# Mutating a nanobody against a plant peptidyl-prolyl isomerase

The target was a peptidyl-prolyl cis-trans isomerase from Mesangiospermae.

Target sequence: MPSSSSRSGAGGDKVKASHILIKHQESRRKFSWKDPEGRVISNTTKEAAVSQLKSIREDIVSGKAKFQDIAATHSHCSSAKRGGDLGSFGKGQMQKPFEEATFALKVGEISDIVETESGVHIILRTA

Starting nanobody, numbered sequentially: ELQLVESGGGLVQAGGSLTVSCAASGRISSVFASGWSRQAPGKERELVAVIFSDGITNYADTVKGRFTISRDNAKNTLYLQMNSLKPEDTAMYYCAASRRRIADFDYWGQGTQVTVSG

Predicted starting complex, target first:
């Protein structure tokens, strides 16, 4: 049987998404490529991370900034090095809050703030 | 879990070439991202090259055109080919990997020293 990637428009649902992750002092791992020793992350409250991400979301939605540019400079995820692009994924591959938020988006839509063990995210569905 | 061991560092003259290697104890092909960071004394760690599971690469501007990251899945090894080396490339070079897509690099090696003499 061919893989699900070879069957356009059939079988198990897949999405393609990008995200911006801001870590904080309650994140499961308090370091990143951007903060290798975790000094900033360990001193960032969840509330501050959410506030920063809301401001970023507003800038992107209003057209003042591009999602990919902000991801590259601000996201604590390694996907920052590809503009926040996570590629395609199906159900069961991500943490549940992230999966649910992504599958609820229309293509081109940006999520509200999503919390996971990794930190706080905004998600752009691209397919 | 996943362990990363770098090798191949050493002393090289400016303008020269060197390849550093990173042997992985787990399946390097199964991680979302793997790459190389470097840290010179008194400076912050700099991510210089990344390769993703789908083969897409990214380079820091400071090394673009001179460094090439590659992965040999059969040997479970990550490489950094460094050409046209400069004294400012002198640093400890660390191999890193990110197993999960929505997390960052969370596995690191102990590093290999590269010294470029002027």
């Amino acid at each position: 049987m061919p893989s699900s990637s070879s069957r356009s428009g059939a079988g198990g649902d897949k999405v393609k998404a990008s995200h911006i992750l801001i870590k904080h002092q309650e994140s499961r791992r308090k370091f990143s490529w951007k903060d290798p020793e975790g000094r900033v992350i360990s001193n960032t409250t969840k509330e501050a991370a959410v506030s920063q991400l809301k401001s970023i979301r507003e800038d992107i939605v209003s057209g003042k900034a591009k999602f990919q540019d902000i991801a590259a400079t601000h996201s604590h995820c390694s996907s920052a090095k590809r503009g926040g692009d996570l590629g395609s994924f199906g159900k069961g591959q991500m943490q549940k809050p992230f999966e649910e938020a992504t599958f609820a988006l229309k293509v081109g839509e940006i999520s509200d703030i999503v919390e996971t063990e990794s930190g706080v995210h905004i998600i752009l569905r691209t397919a | 879990e996943l362990q990363l061991v770098e090798s191949g560092g050493g002393l090289v003259q400016a303008g020269g070439s060197l390849t550093v290697s990173c042997a992985a104890s787990g399946r390097i092909s199964s991680v979302f991202a793997s790459g190389w960071s470097r840290q010179a004394p008194g400076k912050e760690r700099e991510l210089v090259a990344v390769i993703f599971s789908d083969g897409i690469t990214n380079y820091a501007d400071t090394v673009k055109g001179r460094f090439t990251i590659s992965r040999d899945n059969a040997k479970n090894t990550l490489y950094l080919q460094m050409n046209s080396l400069k004294p400012e490339d002198t640093a400890m070079y660390y191999c890193a990997a990110s197993r999960r897509r929505i997390a960052d690099f969370d596995y690191w090696g102990q590093g290999t020293q590269v010294t470029v003499s002027g």

All structures and binding changes described here were predicted by computation, not observed in experiments.

1. The first mutant combined N58E in CDR2 with I102H in CDR3. In the starting design, the initial reference, N58 lay against target K81 and hydrogen-bonded to its backbone, while I102 nestled among target H19, L86, M94, F98 and H121. Predicted affinity was lower, and the mutant could not be placed reliably. Polar histidine may have suited that largely hydrophobic pocket poorly, but its effect could not be separated from the glutamate's.

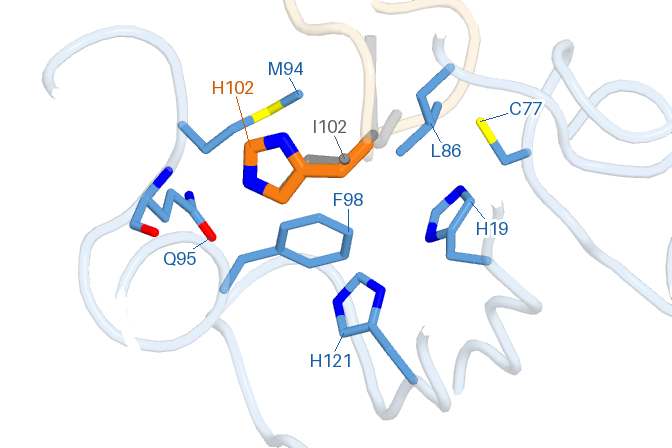
Binder mutation I102H, with the old side chain in gray, the new one in orange, and target residues including H19, L86, M94 and F98 in blue. Here and below, any dashes link polar atoms that lie close in one sampled model; some don't hold up in repeat predictions, and the text doesn't count them.

2. D54Q and R100Y each removed a charge from the binder. D54 in CDR2 had formed a salt bridge with target R82, whereas R100 in CDR3 sat near the similarly charged target R28. Predicted binding was greatly reduced. No dependable structure emerged, though one reading was that losing the salt bridge cost more than any relief of repulsion returned.

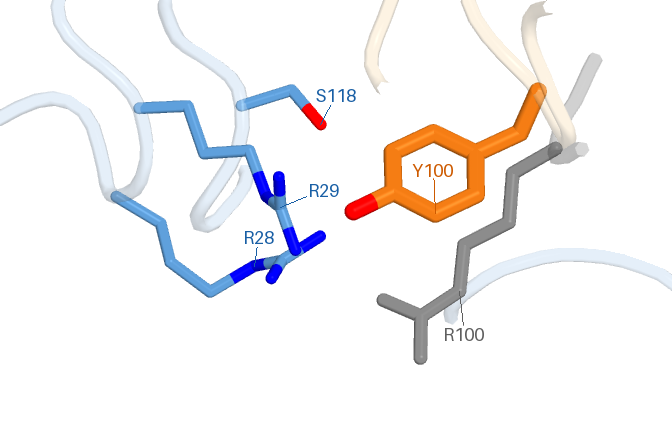
R100Y near target R28, R29 and S118, with the mutant overlaid on the reference pose.

3. F32M replaced a CDR1 phenylalanine that rested against target S79 and L86. On its own, this mutation gave much lower predicted affinity. The methionine's contacts remained uncertain. Since both side chains are hydrophobic, the position probably benefited from the broad, rigid face of a ring, which a flexible chain cannot supply.

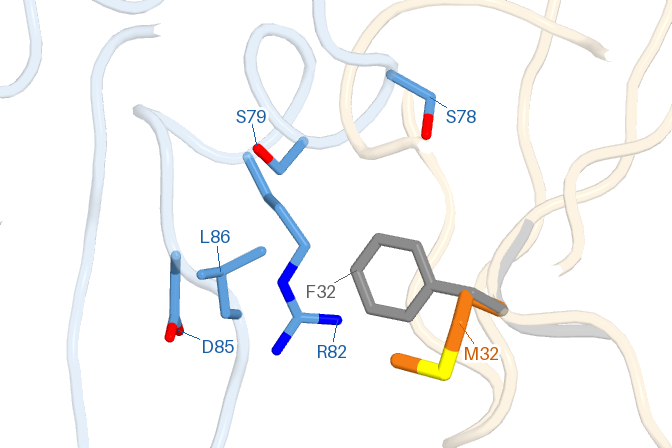
F32M superimposed on the reference pose beside target S79, R82 and L86.

4. R101L changed a CDR3 arginine that hydrogen-bonded to the backbone of target L86 and S88 and leaned on target M94. Predicted binding fell sharply, and the model settled on no trustworthy arrangement. Leucine can imitate the hydrocarbon stem of arginine but not its hydrogen-bonding tip, so the loop may have lost an anchor.

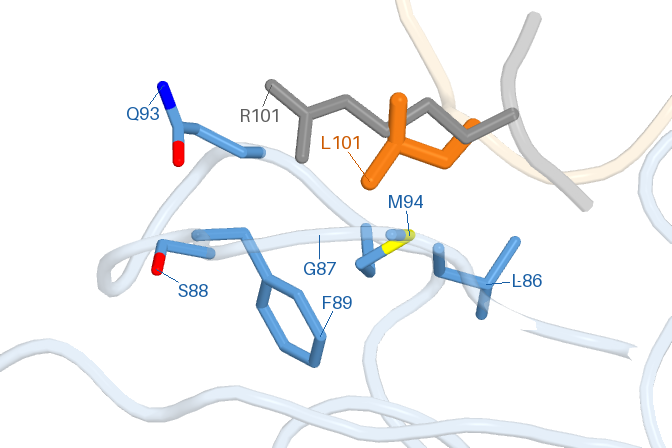
R101L with target L86, S88, F89 and M94.

5. D104S and D106N neutralized two CDR3 aspartates. D104 had touched target S32 and hydrogen-bonded to the backbone of target W33, and D106 had made a salt bridge with target R29. The pair left predicted affinity far lower, with the new contacts unresolved. This target loop is rich in basic residues and plausibly preferred acidic partners, although neither mutation could be blamed individually.

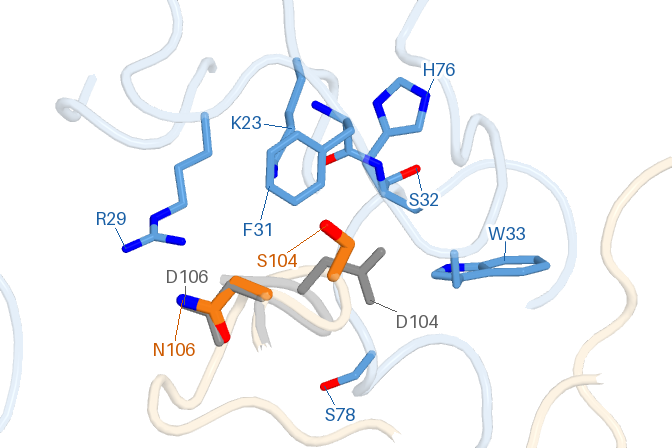
D104S and D106N laid onto the reference pose near target R29, S32 and W33.

6. R101V put a short, branched residue in place of the arginine that reached target L86, S88 and M94. Predicted binding was strongly reduced. The complex could not be modelled with confidence, but valine, like leucine, has no side-chain donor to offer the target backbone, suggesting the same cause.

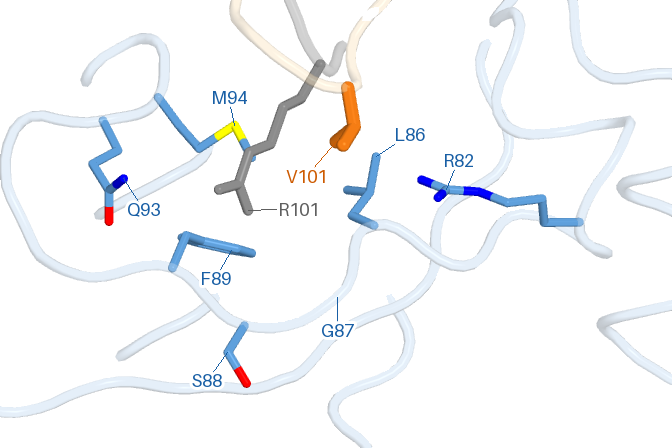
R101V alongside target L86, G87, S88 and M94.

7. F32W and N58W introduced tryptophans where the binder had met target S79 and L86 through F32, and target K81 through N58. Predicted affinity was higher, and this mutant became the reference. W32 contacted target R82 and L86, while W58 lay against K81 without the former backbone hydrogen bond. Broad indole rings can cover the long side chains of arginine and lysine, which may explain the gain, though each tryptophan's share was unknown.

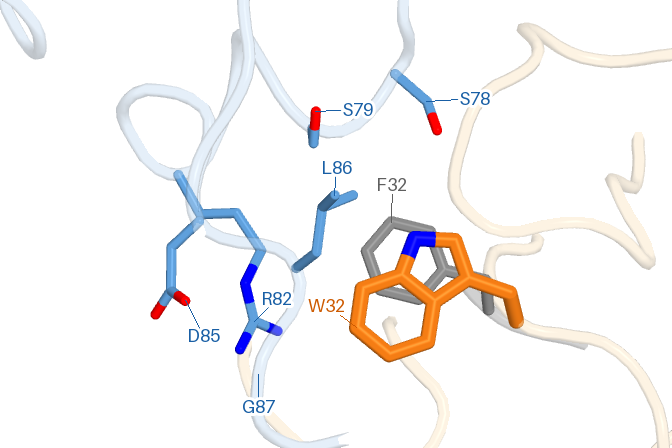
F32W among target S79, R82 and L86.

8. With both tryptophans carried forward, D54G removed the CDR2 side chain that paired with target R82. The result was a large reduction in predicted binding, with no reliable placement of the nanobody. This single mutation supported a role for the salt bridge more directly than mutant 2 had, although glycine might also have loosened the loop.

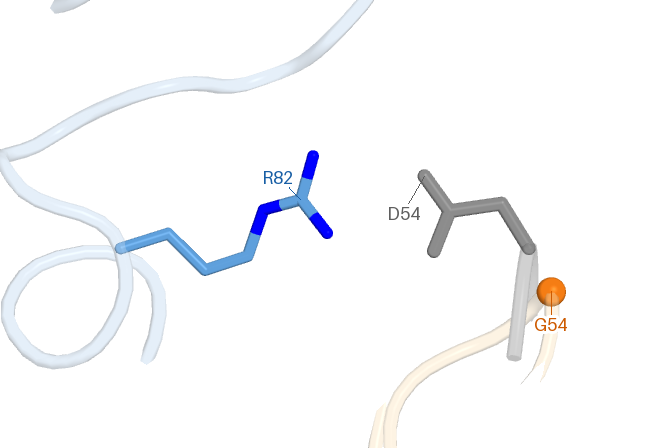
D54G opposite target R82.

9. I102R placed a long, charged residue where isoleucine had fitted among target H19, L86, M94, F98 and H121. Predicted affinity was much lower. The arginine still touched H19, M94 and F98 and added hydrogen bonds to target Q95 and S118, but it lost L86 and H121. Those bonds apparently could not repay the lost packing and the cost of drawing a charge out of water.

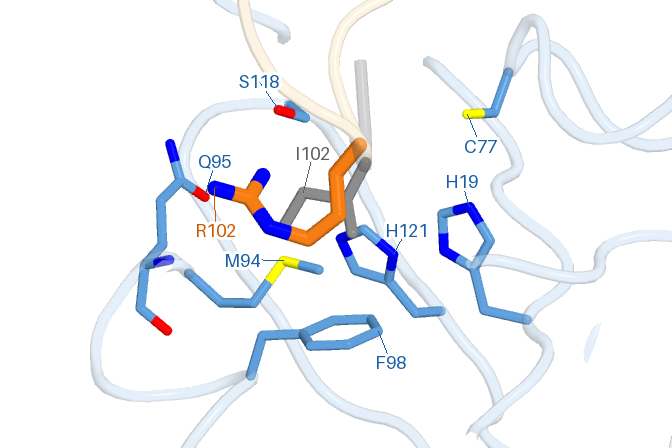
I102R surrounded by target H19, M94, Q95, F98 and S118.

10. A33I in CDR1 was paired with R100Y. A33 only grazed target S78, and in this reference R100 formed a salt bridge with target E117 while remaining near target R28. Predicted binding dropped steeply, leaving the bound geometry uncertain. Isoleucine may have crowded a tight space, or tyrosine may have sacrificed a useful charge pair. R100Y had also appeared in mutant 2, but in neither case alone.

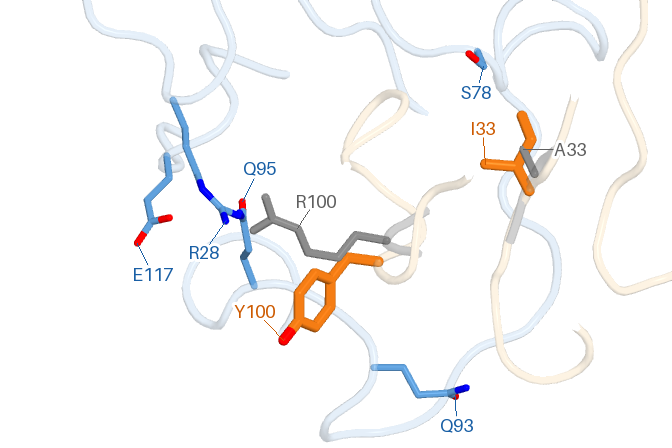
R100Y and A33I with target R28, S78 and E117.

11. F52E and D104T altered CDR2 and CDR3 together. F52 had pressed against target S78 and R82, while D104 engaged target S32 and the W33 backbone. This mutant had far lower predicted affinity and no well-defined binding mode. Loss of the aromatic surface, disruption of the aspartate's hydrogen bond, or both could have been responsible.

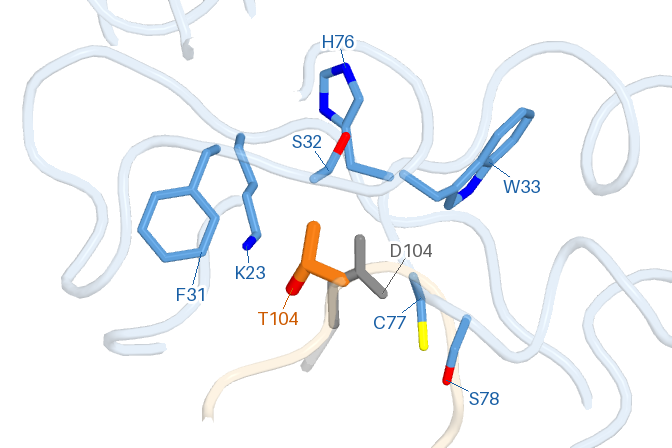
D104T overlaid on the reference pose, near target F31, S32 and W33.

12. F52D changed only the phenylalanine that covered target S78 and R82. Predicted binding was again greatly reduced, and the aspartate's contacts could not be assigned. An acid might seem a natural partner for a helix bearing target K81 and R82, but together with mutant 11, the result suggested that this position needed nonpolar coverage more than an opposite charge.

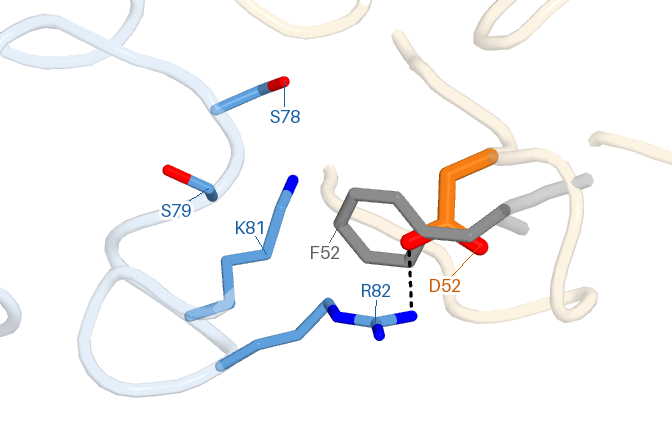
F52D facing target S78, S79, K81 and R82.

13. R101Y substituted an aromatic ring for the arginine that held the backbone of target L86 and S88 and touched M94. Predicted affinity was lower. Tyrosine contacted target Q95 instead, and neighboring binder residue I102 lost its contacts with target H19, F98 and H121. The mutation seemed to have shifted the loop, partly unseating the residue next door.

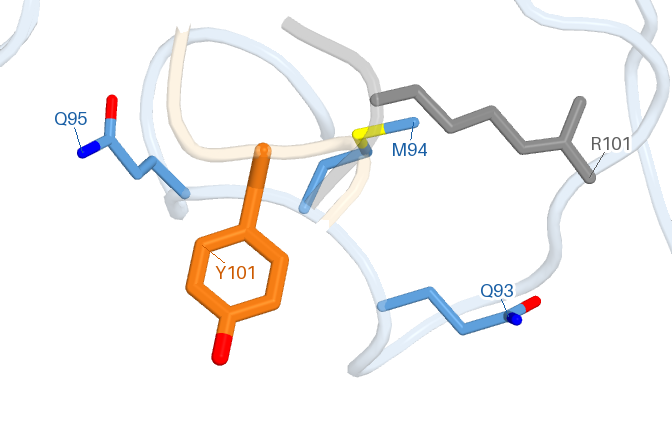
R101Y near target Q93, M94 and Q95, with the reference binder laid onto the mutant's pose.

14. I56T in CDR2 came with D104E. I56 had only brushed target R82, while D104 touched target S32 and bonded to the W33 backbone. Together the mutations reduced predicted binding. T56 gained a hydrogen bond to R82, and E104 lay against target F31 and S32 but lacked the bond to W33. Because glutamate preserved the charge, aspartate's shorter reach may have mattered, although a cost from T56 could not be excluded.

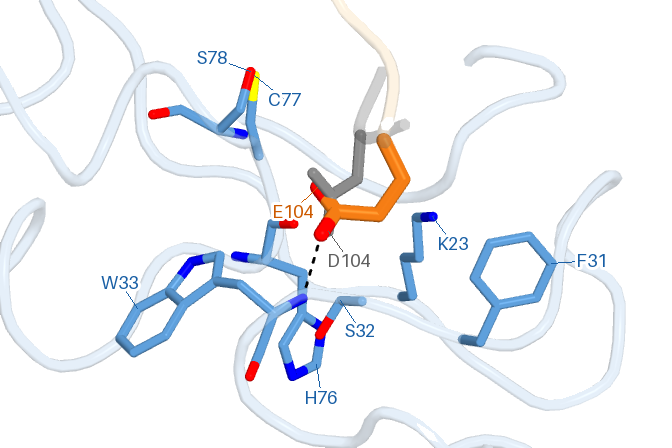
D104E beside target F31, S32 and W33.

15. R101L was made again, now in the tryptophan-bearing reference, where arginine still engaged target L86, S88 and M94. Predicted affinity came out lower. This time the leucine could be located, resting on target F89 and M94 without the backbone hydrogen bonds. Hydrophobic contact thus appeared an incomplete substitute for them, even though the penalty was smaller than in mutant 4.

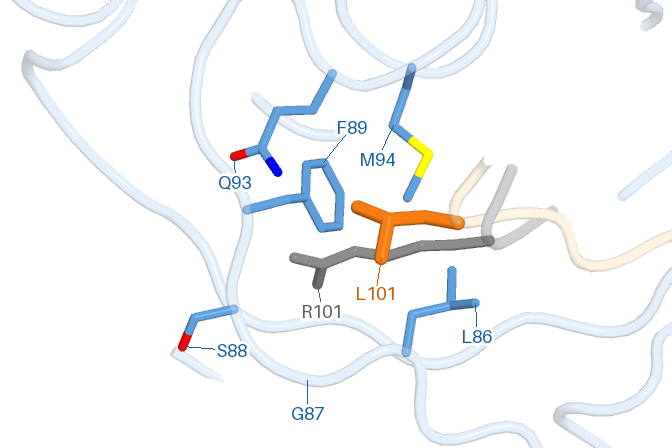
R101L shown with target L86, S88, F89 and M94.

16. A103D added a carboxylate at a CDR3 alanine that made only glancing contact with target C77 and S78. Predicted binding was greatly improved, and the mutation joined the tryptophans in a new reference. D103 formed a salt bridge with target K23, touched and hydrogen-bonded to target S118, and used its backbone to hydrogen-bond with S78. Alanine had probably left a polar site unsatisfied, which aspartate had the length and charge to fill.

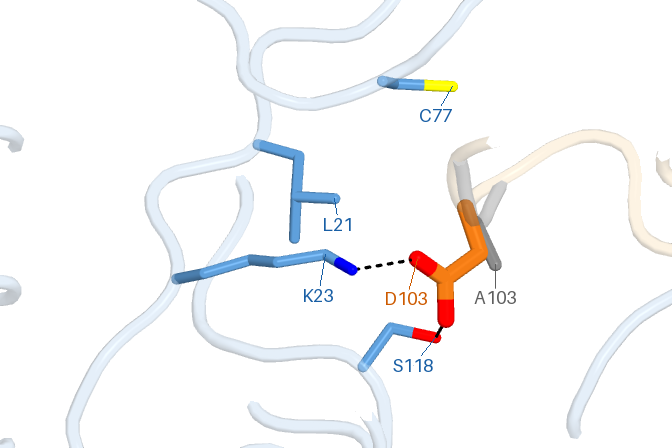
A103D among target L21, K23, C77 and S118.

17. R101P introduced proline into this reference, replacing the arginine that still bonded to the backbone of target L86 and S88 and lay on M94. Predicted affinity was lower. Proline retained only the M94 contact, while binder W32 gained contacts with target S78 and S79. Neither that extra packing nor any stiffening of the loop seemed to offset the missing hydrogen bonds.

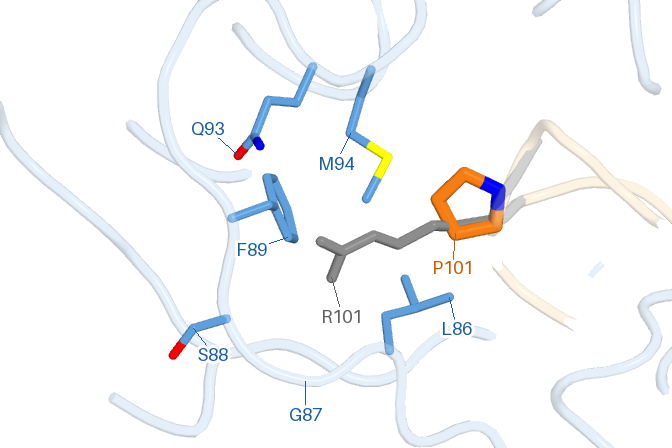
R101P next to target L86, S88 and M94.

The best design was mutant 16, which carried F32W, N58W and A103D. Its interface was modelled with confidence, and its predicted affinity was far higher than that of the starting nanobody.

Final sequence: ELQLVESGGGLVQAGGSLTVSCAASGRISSVWASGWSRQAPGKERELVAVIFSDGITWYADTVKGRFTISRDNAKNTLYLQMNSLKPEDTAMYYCAASRRRIDDFDYWGQGTQVTVSG

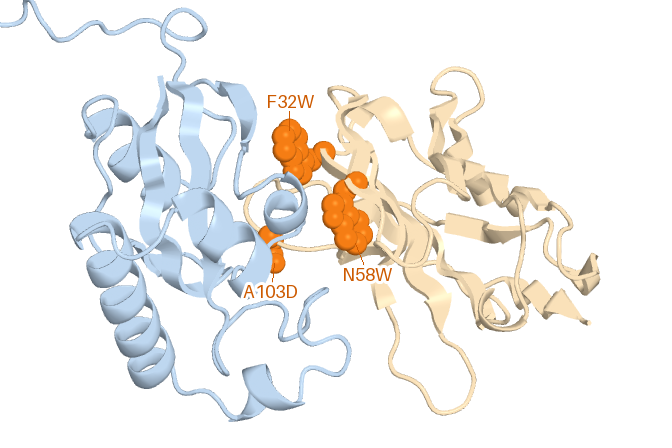
The final complex, with the target in pale blue, the binder in pale orange and the mutated side chains as orange spheres.

Overall, the predictions favored a CDR3 with a hydrophobic residue flanked by precisely placed polar ones. Binder I102 occupied the pocket around target L86, M94 and F98, R101 hydrogen-bonded to the adjacent target backbone, and D103 engaged target K23 and S118. Less direct evidence, from paired mutations, supported keeping binder D104 for the target's W33 backbone and R100 for its E117.

Around the target's S78 to R82 stretch, the predictions favored aromatic side chains at binder positions 32 and 52, and possibly 58, with aspartate at 54 to pair with target R82. They disfavored trading the ring at binder position 32 for a flexible chain or that at 52 for an acid, removing the charge at 54, putting a charge at 102, and replacing R101 with any of the residues tried. The largest predicted gain came from giving an underused position polar partners while leaving these anchors in place.